The target was GL26068, with this sequence: MGTVFWICWFFLLSMSKDVRTERNFRFVLDEIIVSSCDPDFIETFEFQISQINNRSYVDSQMVLKRTVDSVGAHATLDFAKENSKKMRLYDVQVDACLFLGDRHRNRLFSMYAKGLKKHSNLSCPFKANFNYTMDKMYVDEEEFPTFVPFGSFRSVVEYLHNDGIGARTVTRGRFIPRT

The starting minibinder had this sequence: GYLKLSVNADDGDDAKFDLEIVIKMFLQDKDLEDADIELRVDLKKDGDDDYTLTMKATIDGKEASVEKKGKRSDFTEEAVKEALKELIDKAKKQ

The predicted pose of the binder on its target:
Amino acid sequence: MGTVFWICWFFLLSMSKDVRTERNFRFVLDEIIVSSCDPDFIETFEFQISQINNRSYVDSQMVLKRTVDSVGAHATLDFAKENSKKMRLYDVQVDACLFLGDRHRNRLFSMYAKGLKKHSNLSCPFKANFNYTMDKMYVDEEEFPTFVPFGSFRSVVEYLHNDGIGARTVTRGRFIPRT
Amino acid sequence: GYLKLSVNADDGDDAKFDLEIVIKMFLQDKDLEDADIELRVDLKKDGDDDYTLTMKATIDGKEASVEKKGKRSDFTEEAVKEALKELIDKAKKQ
Repeated sequence: MGTVFWICWFFLLSMSKDVRTERNFRFVLDEIIVSSCDPDFIETFEFQISQINNRSYVDSQMVLKRTVDSVGAHATLDFAKENSKKMRLYDVQVDACLFLGDRHRNRLFSMYAKGLKKHSNLSCPFKANFNYTMDKMYVDEEEFPTFVPFGSFRSVVEYLHNDGIGARTVTRGRFIPRT
Repeated sequence: GYLKLSVNADDGDDAKFDLEIVIKMFLQDKDLEDADIELRVDLKKDGDDDYTLTMKATIDGKEASVEKKGKRSDFTEEAVKEALKELIDKAKKQ
């Protein structure tokens, strides 16, 4: 859930231009992997990507075994332009419930919070045995800056509960030339 | 090679974050991968819509600086990229 929006958050924090201008790139999500889950904390945490008409859509489901008041998220993003070494673009830690509840001043956070409200039923506190879903979440390329280099990205999000990792996701994708 | 980057923006932490990311993306360059780079970037508000972008760099021991004045709307990602290119070119000509 948060991994796709963290990636979009980064690129939309770049200086914006006229959103009606077609970008010279396509945004492609290649995979979202739940690389670990604490079985005492999480019942279900799944992602599915669909590619429809040159757009990546994400469906997701999350069911917790325990009610939690807060979940920390530690998010990193690595980006590599074609033929260049990767670079860590950000490494941030946020509280998921504060993030969902706050009115964000930057454009990306505001859009991310709005998108979560539109495409998911996430709300805090996160309830045990509740079916949290995200339905066909997608990103318009026009929401990105007009200049995004072609390249690949890898984002890792660790969801923190108590003193350990409750879940970990790895997301990979690309910005490729528009054909 | 290493990158030491310091960014300040008078408009606040969101502008600072945006500027830092743009700079990191444009510094991903094969010609610079082995270079030791220290770069300070400052986007200062001088008035209601008067801004100064200052970049000071040391690239493999060679120093250069660039200063651009304008309205906030003048400092697009392309303008920042052009200023950074100018800075790197100046350092190479030292």

All structures, and every verdict on whether binding rose, fell or held, were computed rather than measured.

The first binder mutant, p.Asp18Thr and p.Val22Pro in helix 1 with p.Glu33Asn in a loop, was predicted to diminish binding greatly. Asp18 had rested against target Leu13, and Glu33 had hydrogen-bonded to the backbone of target Lys85. The mutant could not be placed reliably, perhaps because proline disrupts helices.

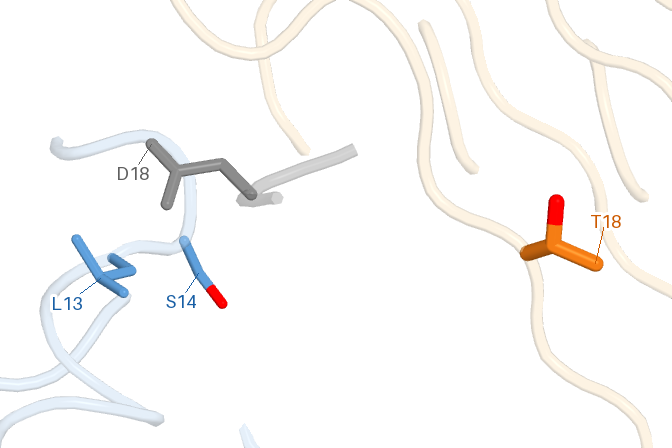
Mutation p.Asp18Thr on the earlier pose, with the old side chain gray, the new one orange, and target Leu13 and Ser14 blue. Only one of the repeated predictions is pictured each time, with dashes for its possible hydrogen bonds; only those that persist from model to model count as bonds in the text.

Combining p.Asp18Val, p.Ile21Val and p.Val22Phe sharply diminished predicted binding. Ile21 had touched target Phe10, while Val22 had no steady partner. No dependable complex emerged, so contacts could not explain the loss.

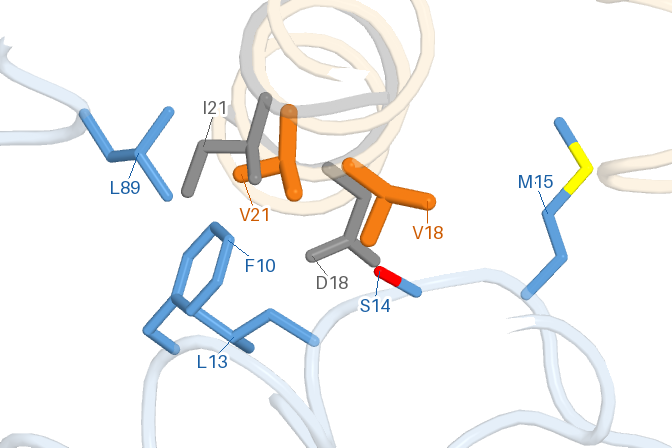
Mutations p.Asp18Val and p.Ile21Val on the earlier pose, near target Phe10, Leu13 and Leu89.

In helix 2, p.Glu77Asp was predicted to boost binding greatly, giving the best design so far. The shorter acid kept its contact with target Phe147 and gained a salt bridge to target Arg107, while binder Phe17 reached target Leu108. Removing a methylene group probably seated the charge better.

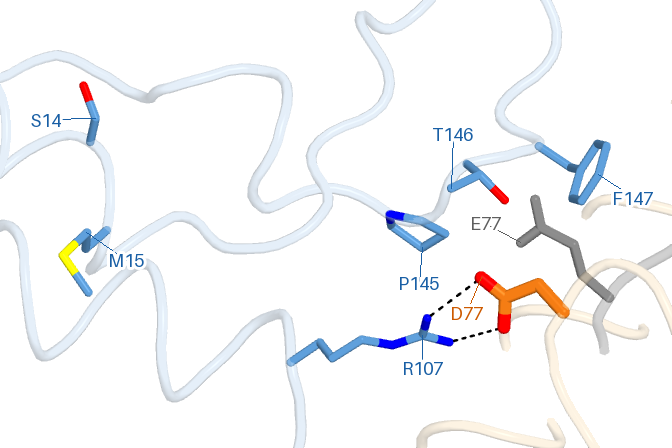
Mutation p.Glu77Asp beside target Arg107, Thr146 and Phe147.

A mutant bearing p.Ile21Pro, p.Lys24Tyr and p.Glu33Trp was expected to diminish binding severely. Ile21 and Lys24 had lain against target Leu89, and Lys24 and Glu33 had hydrogen-bonded to the target's backbone. The new binding mode was uncertain, and either the helical proline or the bulky rings could have been responsible.

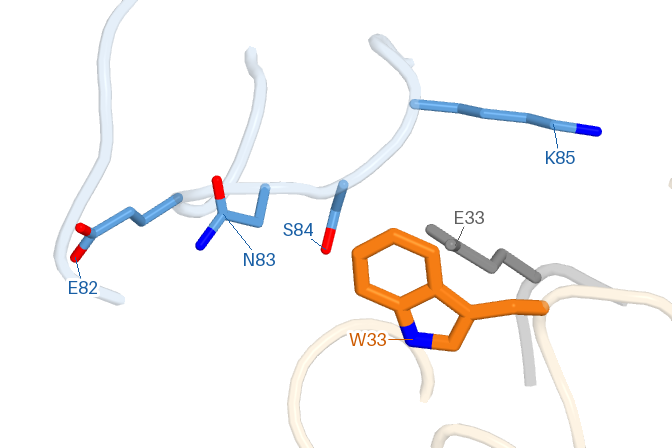
Mutation p.Glu33Trp on the earlier pose, near target Ser84 and Lys85.

Together, p.Val22Phe, p.Met25Leu and p.Gln28Met in helix 1 boosted predicted binding and were carried forward. Leu25 kept methionine's contacts with target Leu89, Val148 and Pro149 and added Pro145. Met28 gave up a hydrogen bond to the backbone of target Lys85 but reached Pro149, while binder Phe22 only grazed the target. Fuller coverage of this nonpolar patch may have helped, though no mutation could be credited alone.

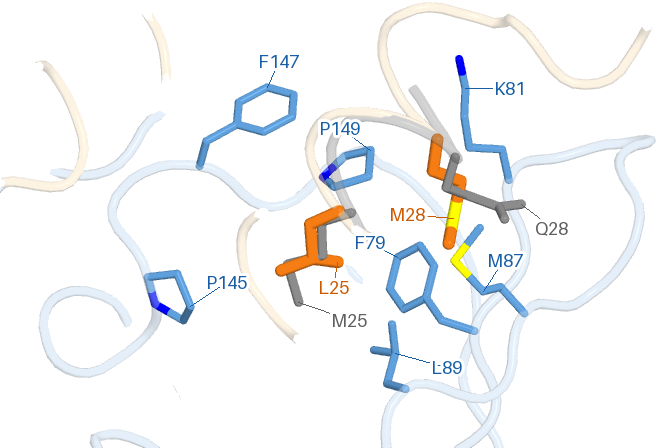
Mutations p.Gln28Met and p.Met25Leu among target Phe79, Leu89, Pro145 and Pro149.

On its own, p.Lys24Tyr greatly diminished modelled binding. The lysine had stretched across target Met87 and Leu89 and hydrogen-bonded to the backbone of Arg88 between them. With tyrosine, no reliable placement was found. A rigid ring presumably could not replace a flexible, amine-tipped chain along this strand.

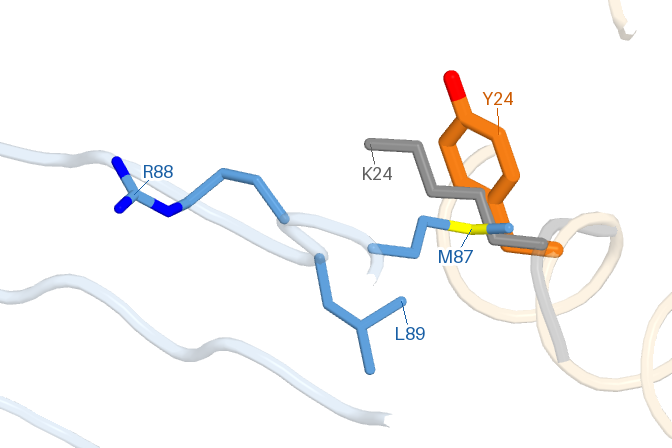
Mutation p.Lys24Tyr beside target Met87, Arg88 and Leu89.

Predicted binding was much diminished by p.Phe17Ser, p.Asp29Gln and p.Asp77Glu. Ser17 traded aromatic packing against target Tyr90, Asn106 and Phe109 for a hydrogen bond to Asn106, and Gln29 lost touch with target Pro149. Glu77 still paired with target Arg107 but lost aspartate's hydrogen bonds to target Thr146, suggesting that charge alone was not enough there.

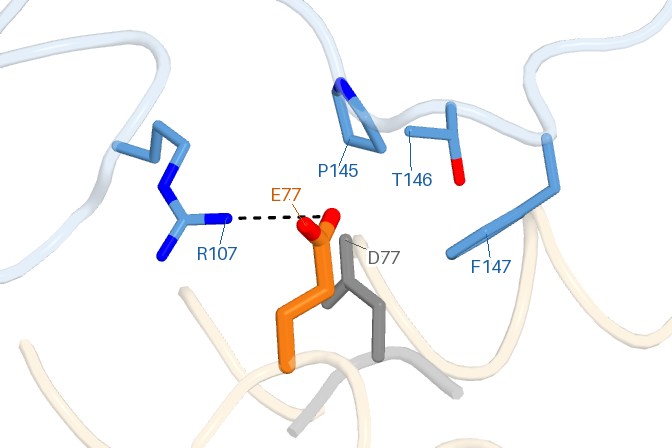
Mutation p.Asp77Glu near target Arg107, Pro145, Thr146 and Phe147.

The mutant with p.Phe17Ser, p.Leu25Trp and p.Met28Gln was predicted to boost binding and became the best design so far. Trp25 retained leucine's partners and also reached target Phe79, Leu108 and Phe175, its broad indole apparently filling a hydrophobic pocket. Gln28 regained its hydrogen bond to the backbone of target Lys85, and Ser17 bonded to target Asn106. Binder Asp11 and Asp18 gained salt bridges to target Arg105 and Arg107, respectively. The share owed to each mutation was unresolved.

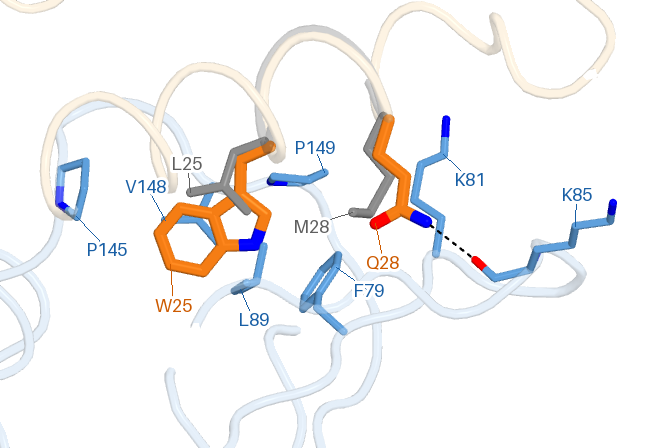
Mutations p.Leu25Trp and p.Met28Gln among target Phe79, Lys85, Leu89 and Pro149.

Introducing p.Leu3Phe in strand 1 with p.Lys24Tyr and p.Gln28Asn diminished computed binding steeply. Tyr24 still covered target Met87 and Leu89 but lacked the bond to the Arg88 backbone. Asn28, probably too short, kept only target Lys81, and Phe3 found no lasting partner.

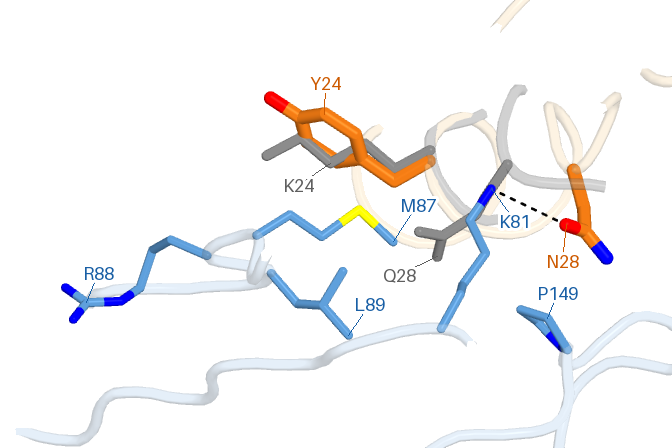
Mutations p.Gln28Asn and p.Lys24Tyr near target Lys81, Met87 and Arg88, with the old binder overlaid on the new pose.

The combination of p.Leu3Ala, p.Asp11Asn and p.Asp14Thr was predicted to diminish binding. Neutralizing loop residue Asp11 removed its salt bridge to target Arg105. Thr14, in helix 1, bonded to the backbone of target His104 but no longer touched Asn106. Since binder Leu3 had scarcely met the target, the lost acids seemed the likelier cause.

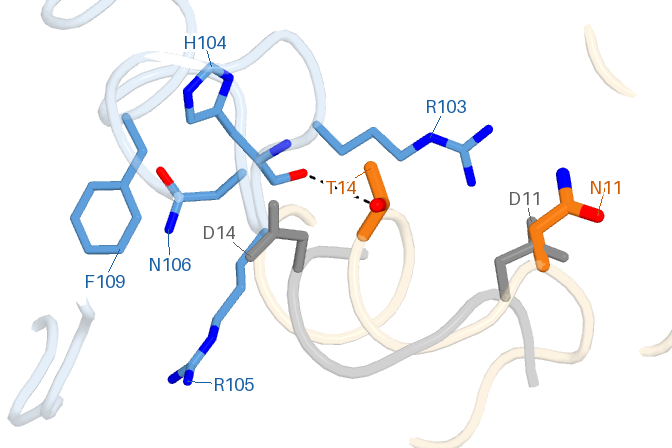
Mutations p.Asp14Thr and p.Asp11Asn beside target His104, Arg105 and Asn106.

With p.Ile21Val, p.Asp29Glu and p.Asp31Glu, expected binding diminished. The smaller Val21 held target Leu89 but lost Leu108, while Glu29 stayed against target Phe147. A new salt bridge from loop residue Glu31 to target Lys81 apparently could not offset the thinner packing and a lost hydrogen bond from binder Gln28.

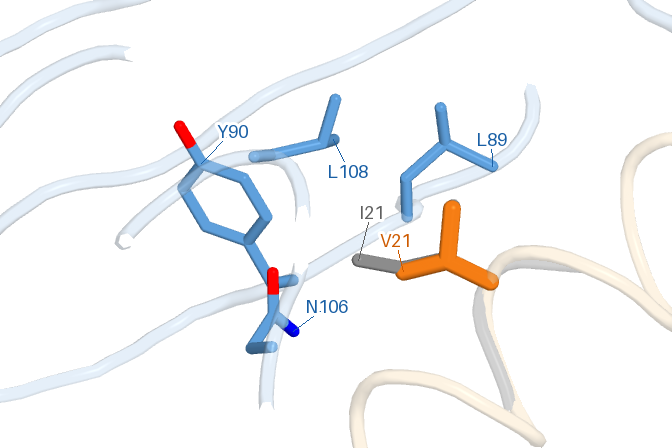
Mutation p.Ile21Val near target Leu89 and Leu108.

Making p.Ile21Leu, p.Lys24Leu and p.Asp77Glu together was predicted to diminish binding heavily. Leu21 kept target Leu108 but lost Leu89. Leu24 preserved lysine's packing, yet its hydrocarbon side chain could not hydrogen-bond to target Arg88. Glu77 retained its salt bridge but missed the backbone of target Thr146.

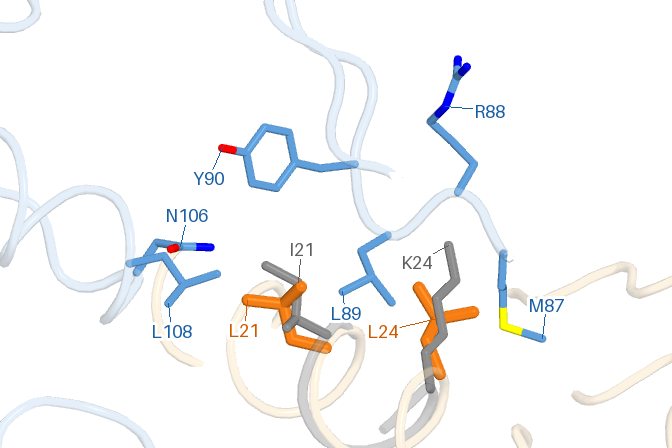
Mutations p.Ile21Leu and p.Lys24Leu among target Met87, Arg88, Leu89 and Leu108.

Modelled binding diminished with p.Leu3Pro, p.Asp14Arg and p.Glu33Gln. Arg14 bonded to target Ser110 instead of His104 and Arg105, and the salt bridges from binder Asp11 and Asp18 disappeared. Positive charge probably suited this arginine-rich stretch poorly. Gln33 also lost hydrogen bonds to target Ser84 and Lys85, while Pro3 made no steady contact.

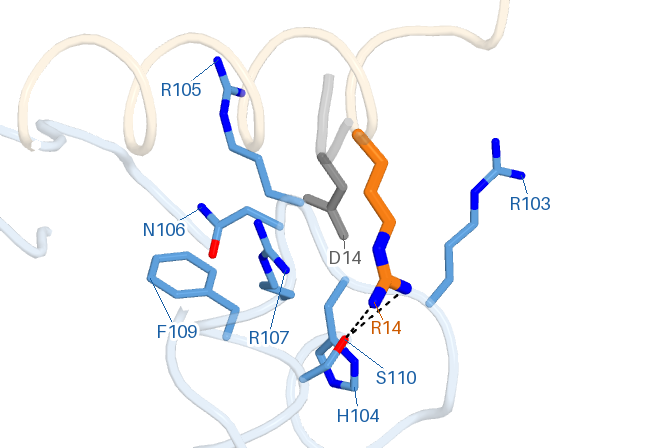
Mutation p.Asp14Arg near target His104, Arg105, Asn106 and Ser110.

The mutations p.Asp11Trp, p.Asp18Trp and p.Trp25Tyr greatly diminished predicted binding. The replaced acids lost their salt bridges and the binder shifted, with Trp18 occupying the pocket formerly held by Trp25 and Tyr25 moving toward target Lys81 and Ser84. Filling the pocket therefore seemed insufficient without the surrounding polar contacts.

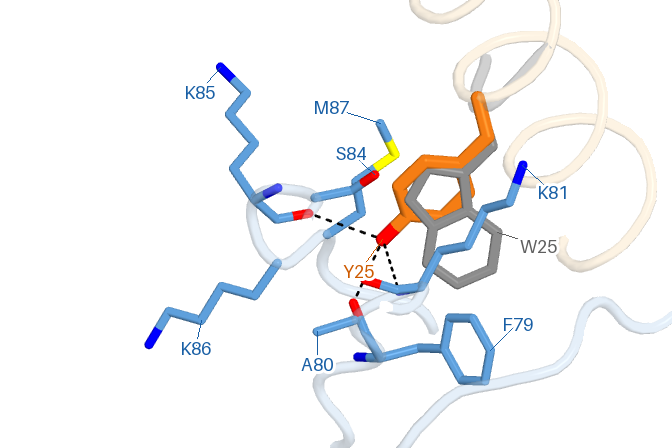
Mutation p.Trp25Tyr near target Phe79, Lys81, Ser84 and Met87, with the old binder overlaid on the new pose.

A mutant combining p.Asp18His, p.Phe26Tyr and p.Asp31Asn was computed to diminish binding sharply. His18 kept aspartate's packing and backbone hydrogen bond at target Arg107, but not the salt bridge. Tyr26 leaned on target Phe147 and Asn31 bonded to target Lys81. The missing charge may have outweighed these gains, as may repulsion between binder Arg72 and target Arg105.

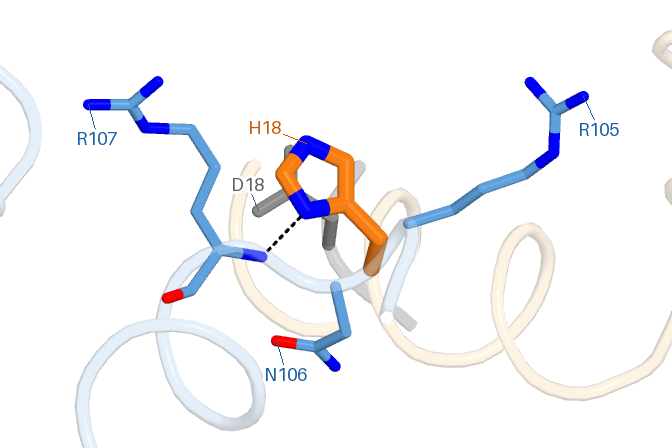
Mutation p.Asp18His beside target Arg105, Asn106 and Arg107.

Predicted binding diminished greatly with p.Ser17Tyr, p.Lys24Arg and p.Phe26Glu. Tyr17 lost serine's hydrogen bond to target Asn106, and Glu26 lost a faint contact with target Phe147. Arg24 preserved lysine's charge and packing but not its bond to the backbone of target Arg88, suggesting that geometry mattered there.

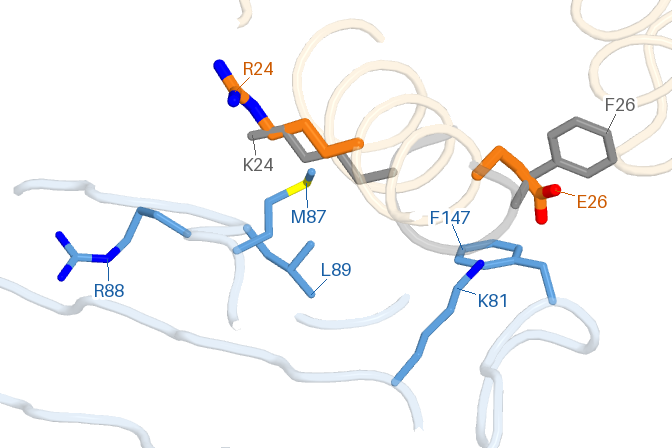
Mutations p.Lys24Arg and p.Phe26Glu near target Met87, Arg88, Leu89 and Phe147.

Jointly, p.Asp14Tyr, p.Asp18Gly and p.Glu33Asp were expected to diminish binding severely. Asp14 and Asp18 had gripped the target from His104 to Arg107. In the mutant the binder shifted, setting Tyr14 against target Trp9 and Leu13, while the shorter Asp33 merely brushed target Ser84. Glycine may also have loosened helix 1.

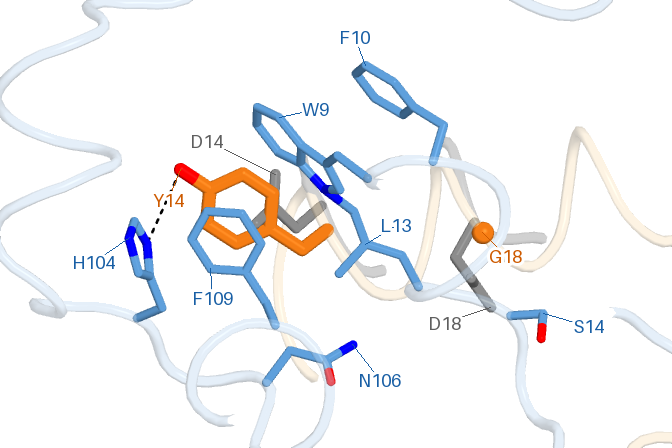
Mutations p.Asp14Tyr and p.Asp18Gly with target Trp9, Leu13, His104 and Asn106.

The best design overall carried p.Phe17Ser, p.Val22Phe, p.Met25Trp and p.Glu77Asp. Its interface was modelled with confidence, and its predicted binding far exceeded that of the start. Its sequence was: GYLKLSVNADDGDDAKSDLEIFIKWFLQDKDLEDADIELRVDLKKDGDDDYTLTMKATIDGKEASVEKKGKRSDFTDEAVKEALKELIDKAKKQ

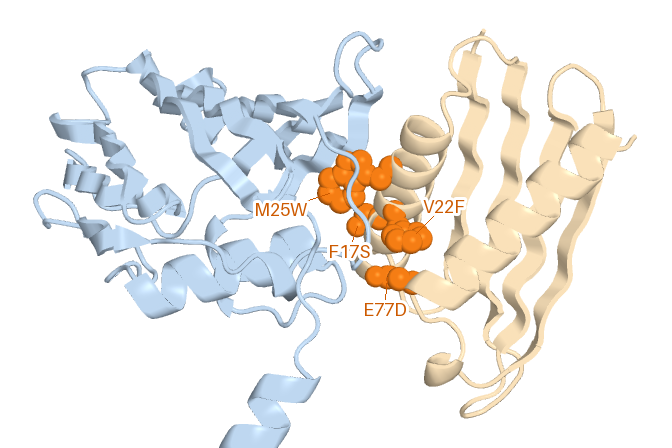
The whole final complex, with the target pale blue, the binder pale orange and side chains that differ from the start as orange spheres.

The predictions favored a binder helix with a nonpolar center: a large aromatic, Trp25, in the target pocket lined by Phe79, Leu89, Leu108, Pro145, Val148, Pro149 and Phe175, and Ile21 spanning target Leu89 and Leu108. On one flank they favored long polar side chains, with Lys24 bonding to the target backbone at Arg88, and Gln28 and Glu33 at target Lys85. On the other, they favored the acids Asp11, Asp14 and Asp18 along target His104 to Arg107, with the short Asp77 linking target Arg107 and Thr146.

Only positions 24 and 77 were tested alone, so the evidence was clearest against tyrosine at 24 and glutamate at 77. The combined mutants also argued against other replacements of Lys24, shorter side chains at 21 or 28, proline in helix 1, and removing the acids that faced the target's arginines.